# Nanobody variants against a bacterial DUF1330 domain-containing protein

Target, a bacterial DUF1330 domain-containing protein: MINIISDRNPISSLEADMAAYVIGAIQSVNDPTAFSEYQNLALPTLAKYCGTVVIGSTKIEVADGNWSPTGMVVVEFETMAKAKEWYNSPDYNPLVLRRTASADSGVIFVDGD

Starting nanobody, numbered sequentially rather than by an antibody scheme: QLQLQESGPGLVKPSETLSLTCTVSGGSVKNLFAYYGWIRQPPGKGLEWIGHINVLGKTSYEPSLENRVTISVDTSKNQFSLKLSSVTAADTAVYYCAREDTADGEYHRGQGTLVTVSS

The two are predicted to dock like this:
């Protein structure tokens, strides 16, 4: 007789900490030089808050909906609190205007739980 | 304003590793939508794509070269590089580094550097 259930780890122990994500959708880059400089300044700000870029791509196919992003950036954080701490930090927050002035873009927070 | 310049030895012995560096000026390599790559032109032939890398370290290589090529990026020096191992006379070519920004289609290429494989 095989008792498979008693030999497995509980599913709940694998879900103790759920990641959070910051997703940047780029509709268009209207000043490529300024946008490149924004990325040069912004990317180093992530490590202090344990942020990791997990996606940076322009290889996008829109399946449906009324939107047409040409670039997507996904940054993973340990928690929503850490993601918001980074976004509102003196390290990153002053850079928001550099991003929005150089690209038609938006940022959302997504809780992985 | 953004410019690319190749550097490295112009002569490499057979079976050794060809090593080139591309220095970027007038802009930063820290760009998630840019690819940094290498192309070459053997004598009397057309341009051949070697491969590219982005700032996250994601690479894509020409399948026929995949076993011998390594492309890397060094953001602290604003450079990216090519290593091509086990070279033969067939690897003699003018090598160009290139940058493509896939968000807006901007493309920049260096002036090229001749690498000769010879004993």
């Amino acid at each position: 007789m095989i008792n498979i259930i008693s030999d497995r780890n509980p599913i709940s122990s694998l879900e103790a900490d759920m990641a959070a994500y910051v997703i940047g959708a780029i509709q268009s880059v209207n000043d490529p030089t300024a946008f490149s400089e924004y990325q040069n300044l912004a990317l180093p700000t992530l490590a202090k808050y344990c942020g990791t870029v997990v996606i940076g791509s322009t290889k996008i196919e829109v399946a449906d909906g009324n939107w047409s992003p040409t670039g997507m950036v996904v940054v993973e954080f340990e928690t929503m609190a850490k993601a918001k701490e980074w976004y509102n930090s003196p390290d990153y927050n002053p850079l928001v205007l550099r991003r929005t002035a150089s690209a038609d873009s938006g940022v959302i927070f997504v809780d992985g739980d | 304003q953004l410019q690319l310049q190749e550097s490295g030895p112009g002569l490499v012995k057979p079976s050794e590793t060809l090593s080139l560096t591309c220095t970027v000026s007038g802009g930063s390599v820290k760009n998630l939508f840019a690819y940094y790559g290498w192309i070459r032109q053997p004598p009397g032939k057309g341009l051949e794509w070697i491969g590219h890398i982005n700032v996250l370290g994601k690479t894509s290589y020409e399948p026929s070269l995949e076993n011998r090529v390594t492309i890397s990026v060094d953001t602290s020096k604003n450079q990216f590089s090519l290593k091509l191992s086990s070279v033969t006379a067939a690897d003699t070519a003018v090598y160009y580094c290139a940058r493509e920004d896939t968000a807006d289609g901007e493309y920049h290429r260096g002036q090229g550097t001749l690498v000769t494989v010879s004993s």

All structures and binding changes here are computed predictions, not experimental observations.

## R to T at position 99 and A to Y at position 103

This double mutant is predicted to bind about as well as the starting nanobody, which remains the template (the best design so far). In the binder's CDR3, R99 only grazes target S36, and T99 makes no lasting contact. A103 hardly reaches target V29 and T58, whereas Y103 packs against I26, V29, F35 and T58 and hydrogen-bonds to T70 and the G71 backbone. Meanwhile, binder T102 loses its hydrogen bond to target T58, so gains and losses may cancel.

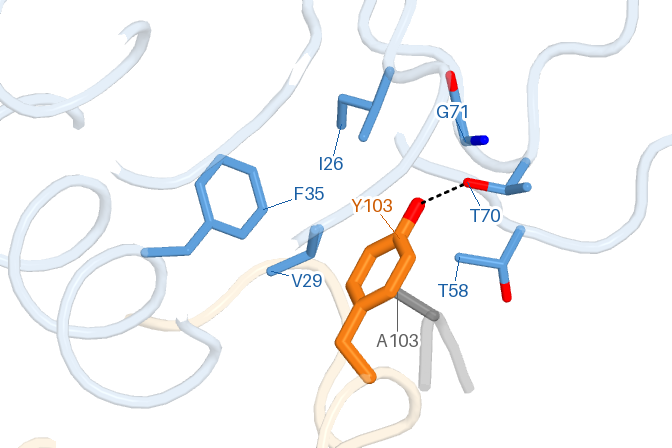
A to Y at position 103, with the old side chain gray, the new one orange, and target I26, V29, F35, T58, T70 and G71 blue. Here and below, any dashes link polar atoms that lie close in one sampled model; the discussion ignores those that don't recur across predictions.

## T to I at position 102

Grafting this change onto the template greatly loosens its predicted grip. Binder T102 hydrogen-bonds to target T58, while the mutant has no reliable bound pose. Isoleucine keeps threonine's branching but replaces the hydroxyl with a larger nonpolar group, which may not suit this polar contact.

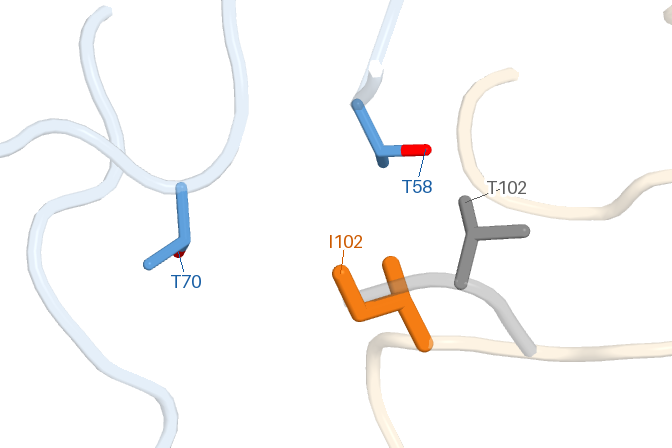
T to I at position 102, beside target T58 and T70.

## A to Y at position 103

Carrying this change alone, the modelled complex appears about as stable as the template's. Binder Y103 again reaches well beyond alanine, contacting target I26, V29, F35 and T58 and hydrogen-bonding to T70 and G71. The binder's T102 hydrogen bond survives this time, so its loss cannot be the whole explanation for the earlier tie. Fitting the large ring may cost as much as it gains, and the template keeps alanine.

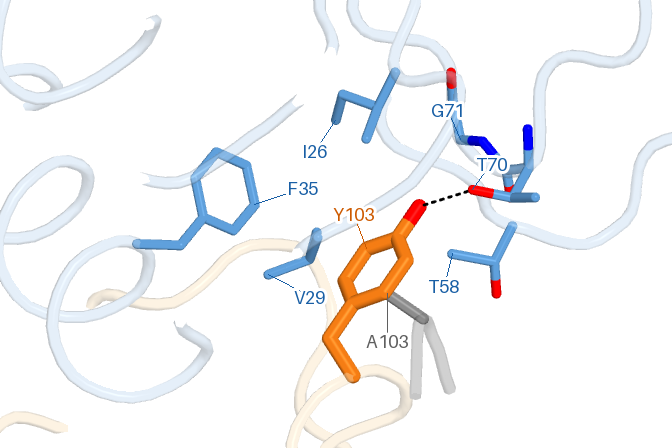
A to Y at position 103, among target I26, V29, F35, T58, T70 and G71.

## T to N at position 102

Built from the template, this mutant is predicted to be neither stronger nor weaker, and is not kept. Binder N102 rests against target T58 without threonine's hydrogen bond. That bond therefore looks dispensable, and isoleucine's problem is more likely its shape or lack of polarity.

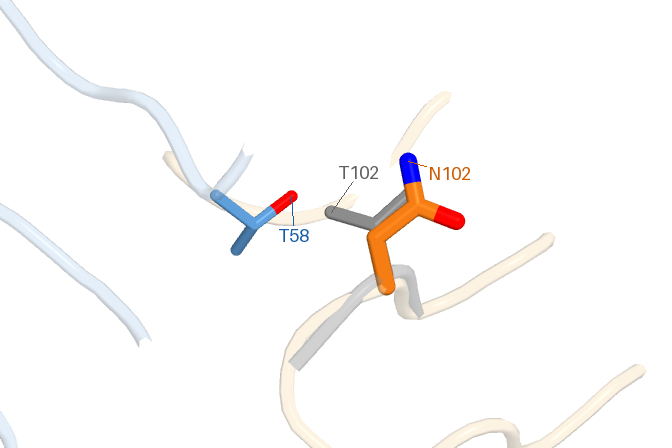
T to N at position 102, next to target T58.

## N to H at position 31 and T to H at position 102

These changes, placed in the template, shift predicted binding sharply for the worse. Binder N31 in CDR1 hydrogen-bonds to target S36 and Q39, and binder T102 to target T58, but the mutant cannot be placed with confidence. A histidine ring could crowd either site, and the pair does not reveal which.

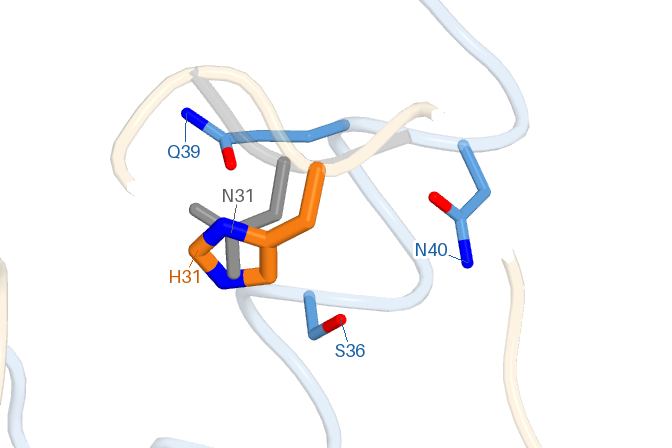
N to H at position 31, near target S36, Q39 and N40.

## L to I at position 32

This mutant is predicted to be a far weaker binder than the template. Binder L32 sits against target L43, V53 and V73, and its backbone hydrogen-bonds to Q39. With isoleucine, no dependable pose emerges. The two side chains match in size and are both hydrophobic, which suggests that the position of the branch matters.

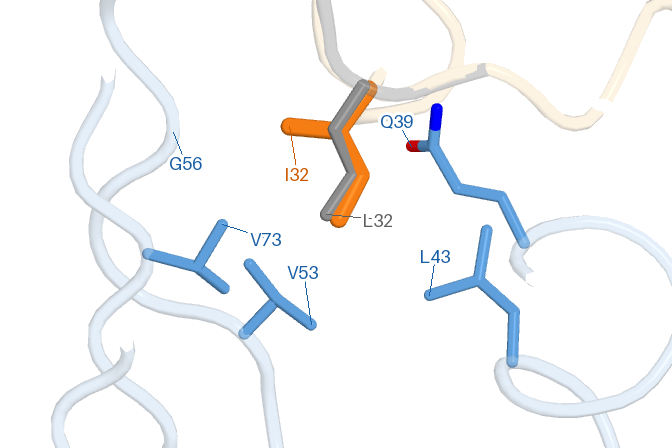
L to I at position 32, with target Q39, L43, V53 and V73.

## A to L at position 103

Grafting leucine here improves the modelled grip, and this mutant becomes the template. Where alanine only brushes target V29 and T58, binder L103 packs against I26, V29, F35, T58 and T70. It probably fills this largely hydrophobic pocket more comfortably than tyrosine, since it disturbs no contacts elsewhere.

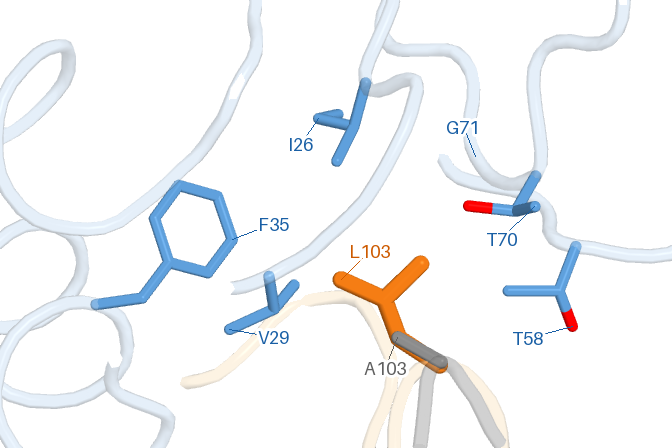
A to L at position 103, among target I26, V29, F35, T58 and T70.

## L to N at position 103

With asparagine here, the computed complex appears much less stable than the new template's. Leucine's seat against target I26, V29 and F35 gives way to an uncertain pose. Asparagine is roughly similar in shape, so the likely penalty is burying a polar amide among nonpolar side chains.

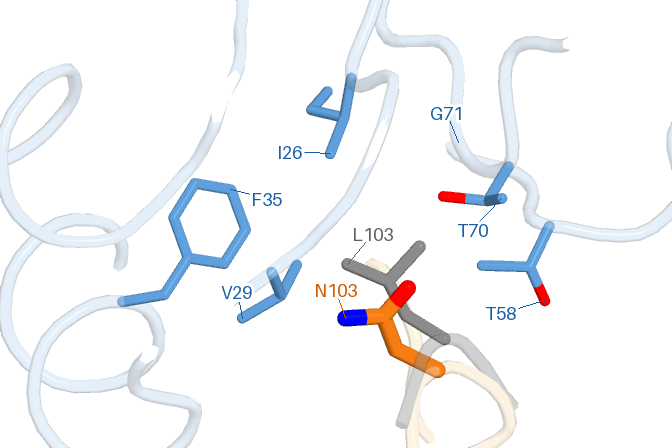
L to N at position 103, among target I26, V29, F35, T58 and T70.

## K to D at position 30

Made from the same template, this mutant is by far the weaker binder in the prediction. Binder K30 lies along target N40 and P44. D30 touches L43 instead, and binder S28 loses its hydrogen bond to target N40. Aspartate's short side chain probably holds its charge too close to a nonpolar surface.

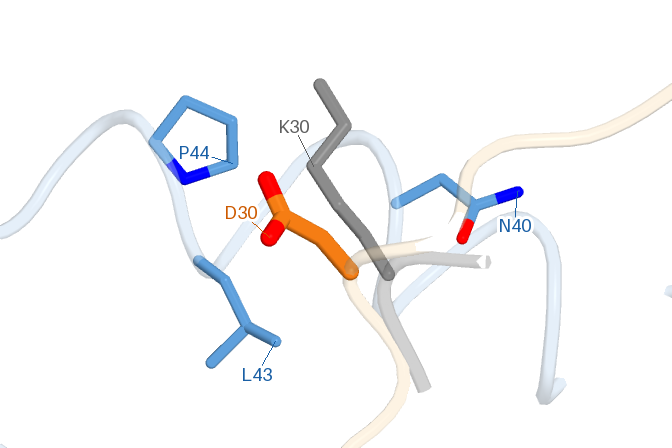
K to D at position 30, beside target N40, L43 and P44.

## K to D at position 30 and E to M at position 106

Placing both in the template gives a strongly unfavorable shift in expected binding. In the template, K30 contacts target N40 and P44, and E106 skims target P32. The mutant has no trustworthy pose. Aspartate alone already causes a large drop, and methionine does not rescue it.

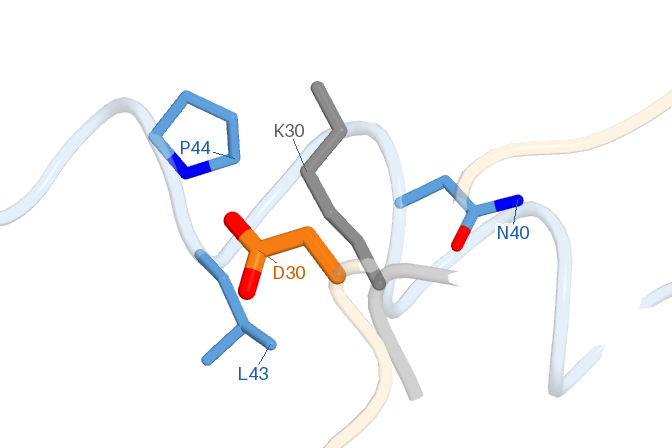
K to D at position 30 in the double mutant, with target N40, L43 and P44.

## S to K at position 28

The lysine mutant is a weaker predicted binder than the template. Binder K28 still touches target N40 but lacks serine's hydrogen bond to it. Binder N31, F33 and L103 also lose contact or bonding with target S36, F35 and T70, respectively. A small hydrogen-bonding residue seems to seat CDR1 better.

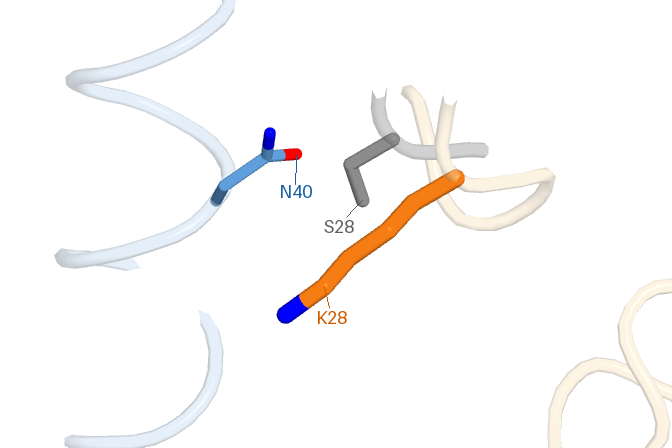
S to K at position 28, next to target N40.

## K to Q at position 30

Grafting in glutamine leaves the predicted grip essentially unchanged, so the template stays. Binder Q30 keeps lysine's contact with target P44 and trades packing against N40 for a hydrogen bond to it. A positive charge is apparently unnecessary here.

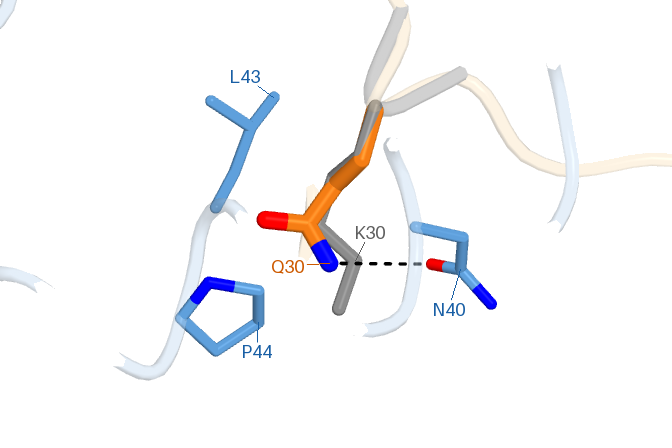
K to Q at position 30, beside target N40, L43 and P44.

## N to L at position 31

Carrying this change, the modelled complex appears far less stable than the template's. Leucine's side chain cannot reproduce the hydrogen bonds from binder N31 to target S36 and Q39, and the mutant's placement is unreliable. This polar stretch of helix probably suits a polar partner.

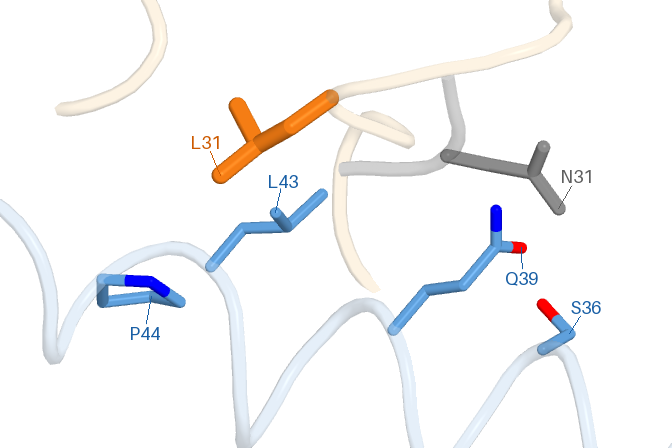
N to L at position 31, near target S36, Q39, L43 and P44.

## L to H at position 32

Built on the template, this mutant is expected to be much the weaker binder. Binder L32 nestles against target L43, V53 and V73, whereas H32 yields no convincing pose. A flat, polar ring is presumably a poor match for that aliphatic patch.

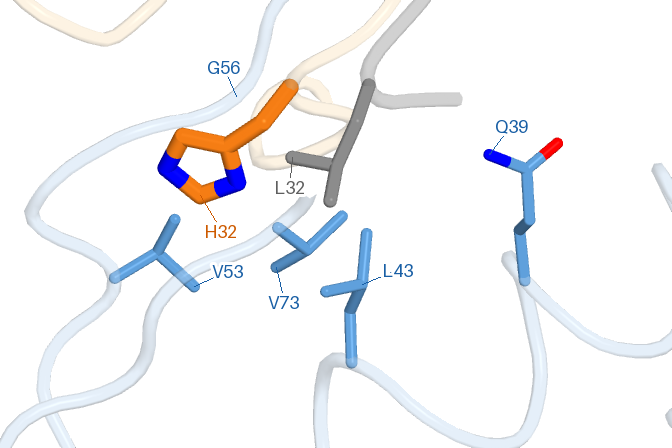
L to H at position 32, with target Q39, L43, V53 and V73.

## D to L at position 104

Placed in the template, this change leaves predicted binding about where it was, and is not kept. Binder D104 touches target P32, and L104 adds V29. Elsewhere, binder N31 loses its hydrogen bond to target S36, and binder F33 its contact with target F35.

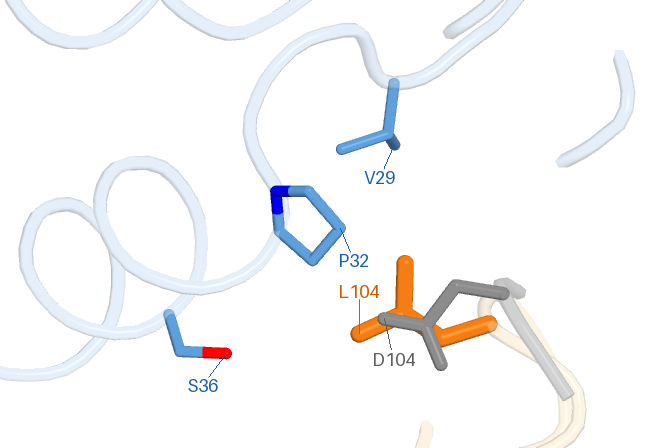
D to L at position 104, near target V29, P32 and S36.

## D to V at position 104

The valine mutant is a stronger predicted binder and becomes the template. Binder V104 extends aspartate's contact with target P32 to V29, a nonpolar surface that should suit it. Its gains and losses match leucine's, however, so the contacts do not explain why only valine helps. Its compact shape may simply fit better.

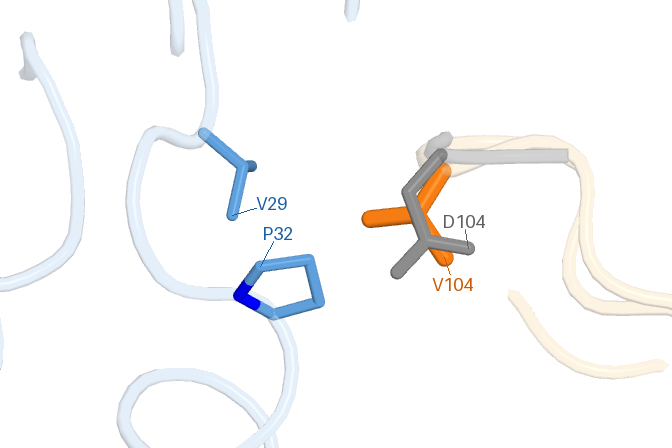
D to V at position 104, beside target V29 and P32.

## F to Q at position 33

Grafting glutamine onto this template severely loosens its computed grip. Binder F33 lies against target I26, Q39, G56, S57, T58 and V73, while the mutant cannot be positioned reliably. A flexible amide probably cannot replace a broad aromatic face against the target's strands.

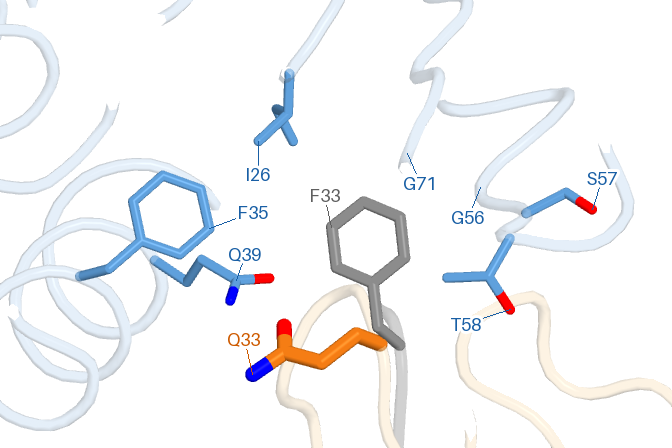
F to Q at position 33, laid onto the template's pose, with target I26, F35, Q39, G56, S57, T58 and G71.

## K to L at position 30 and V to L at position 55

Carrying both leucines, the modelled complex appears more stable than the template's, and both are kept. Binder L30 retains packing against target N40 and P44 but gives up the hydrogen bond that K30 makes to N40 in this template. In CDR2, V55 has no consistent contact, and L55 just reaches target L43. Binder F33 also picks up target G71, and binder L56 picks up target I55. Better nonpolar coverage is a plausible cause, but neither change can be credited alone.

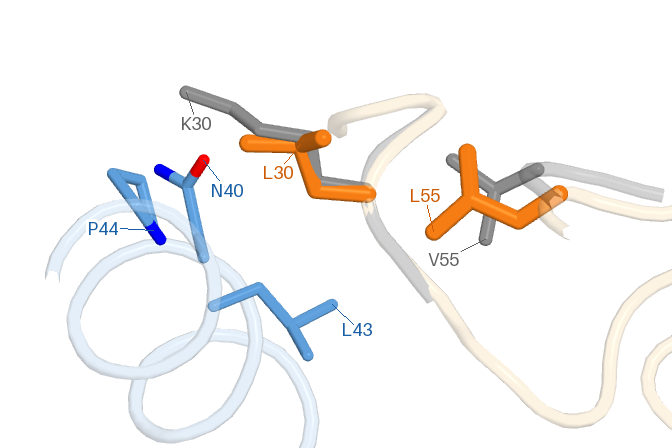
K to L at position 30 and V to L at position 55, with target N40, L43 and P44.

## What this target wants from a binder

The best design combines L30, L55, L103 and V104 and is predicted to bind far better than the start: QLQLQESGPGLVKPSETLSLTCTVSGGSVLNLFAYYGWIRQPPGKGLEWIGHINLLGKTSYEPSLENRVTISVDTSKNQFSLKLSSVTAADTAVYYCAREDTLVGEYHRGQGTLVTVSS

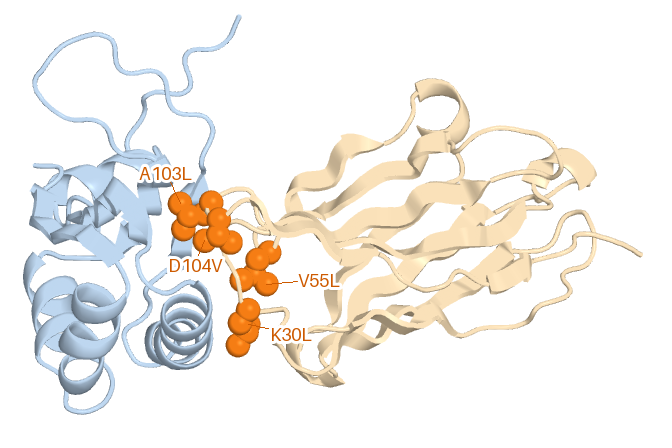
The final complex, with the target pale blue, the binder pale orange, and side chains that differ from the start as orange spheres.

The predictions favor a hydrophobic core built from binder positions 32, 33 and 103. L32 meets target L43, V53 and V73, F33 covers target I26 and G56 through T58, and L103 fills the pocket by target I26, V29 and F35. The polar replacements tried at these positions all fare badly. Shape counts too: isoleucine cannot stand in at 32, and tyrosine at 103 adds contacts without a predicted gain.

Around that core, the predictions favor valine at binder position 104 and the leucine pair at 30 and 55. They also favor small polar residues facing polar parts of the target: serine at 28, and threonine or asparagine at 102. Asparagine is preferred to leucine at 31, although its hydrogen bonds no longer feature in the final interface. Avoid lysine at 28, aspartate at 30 and isoleucine at 102.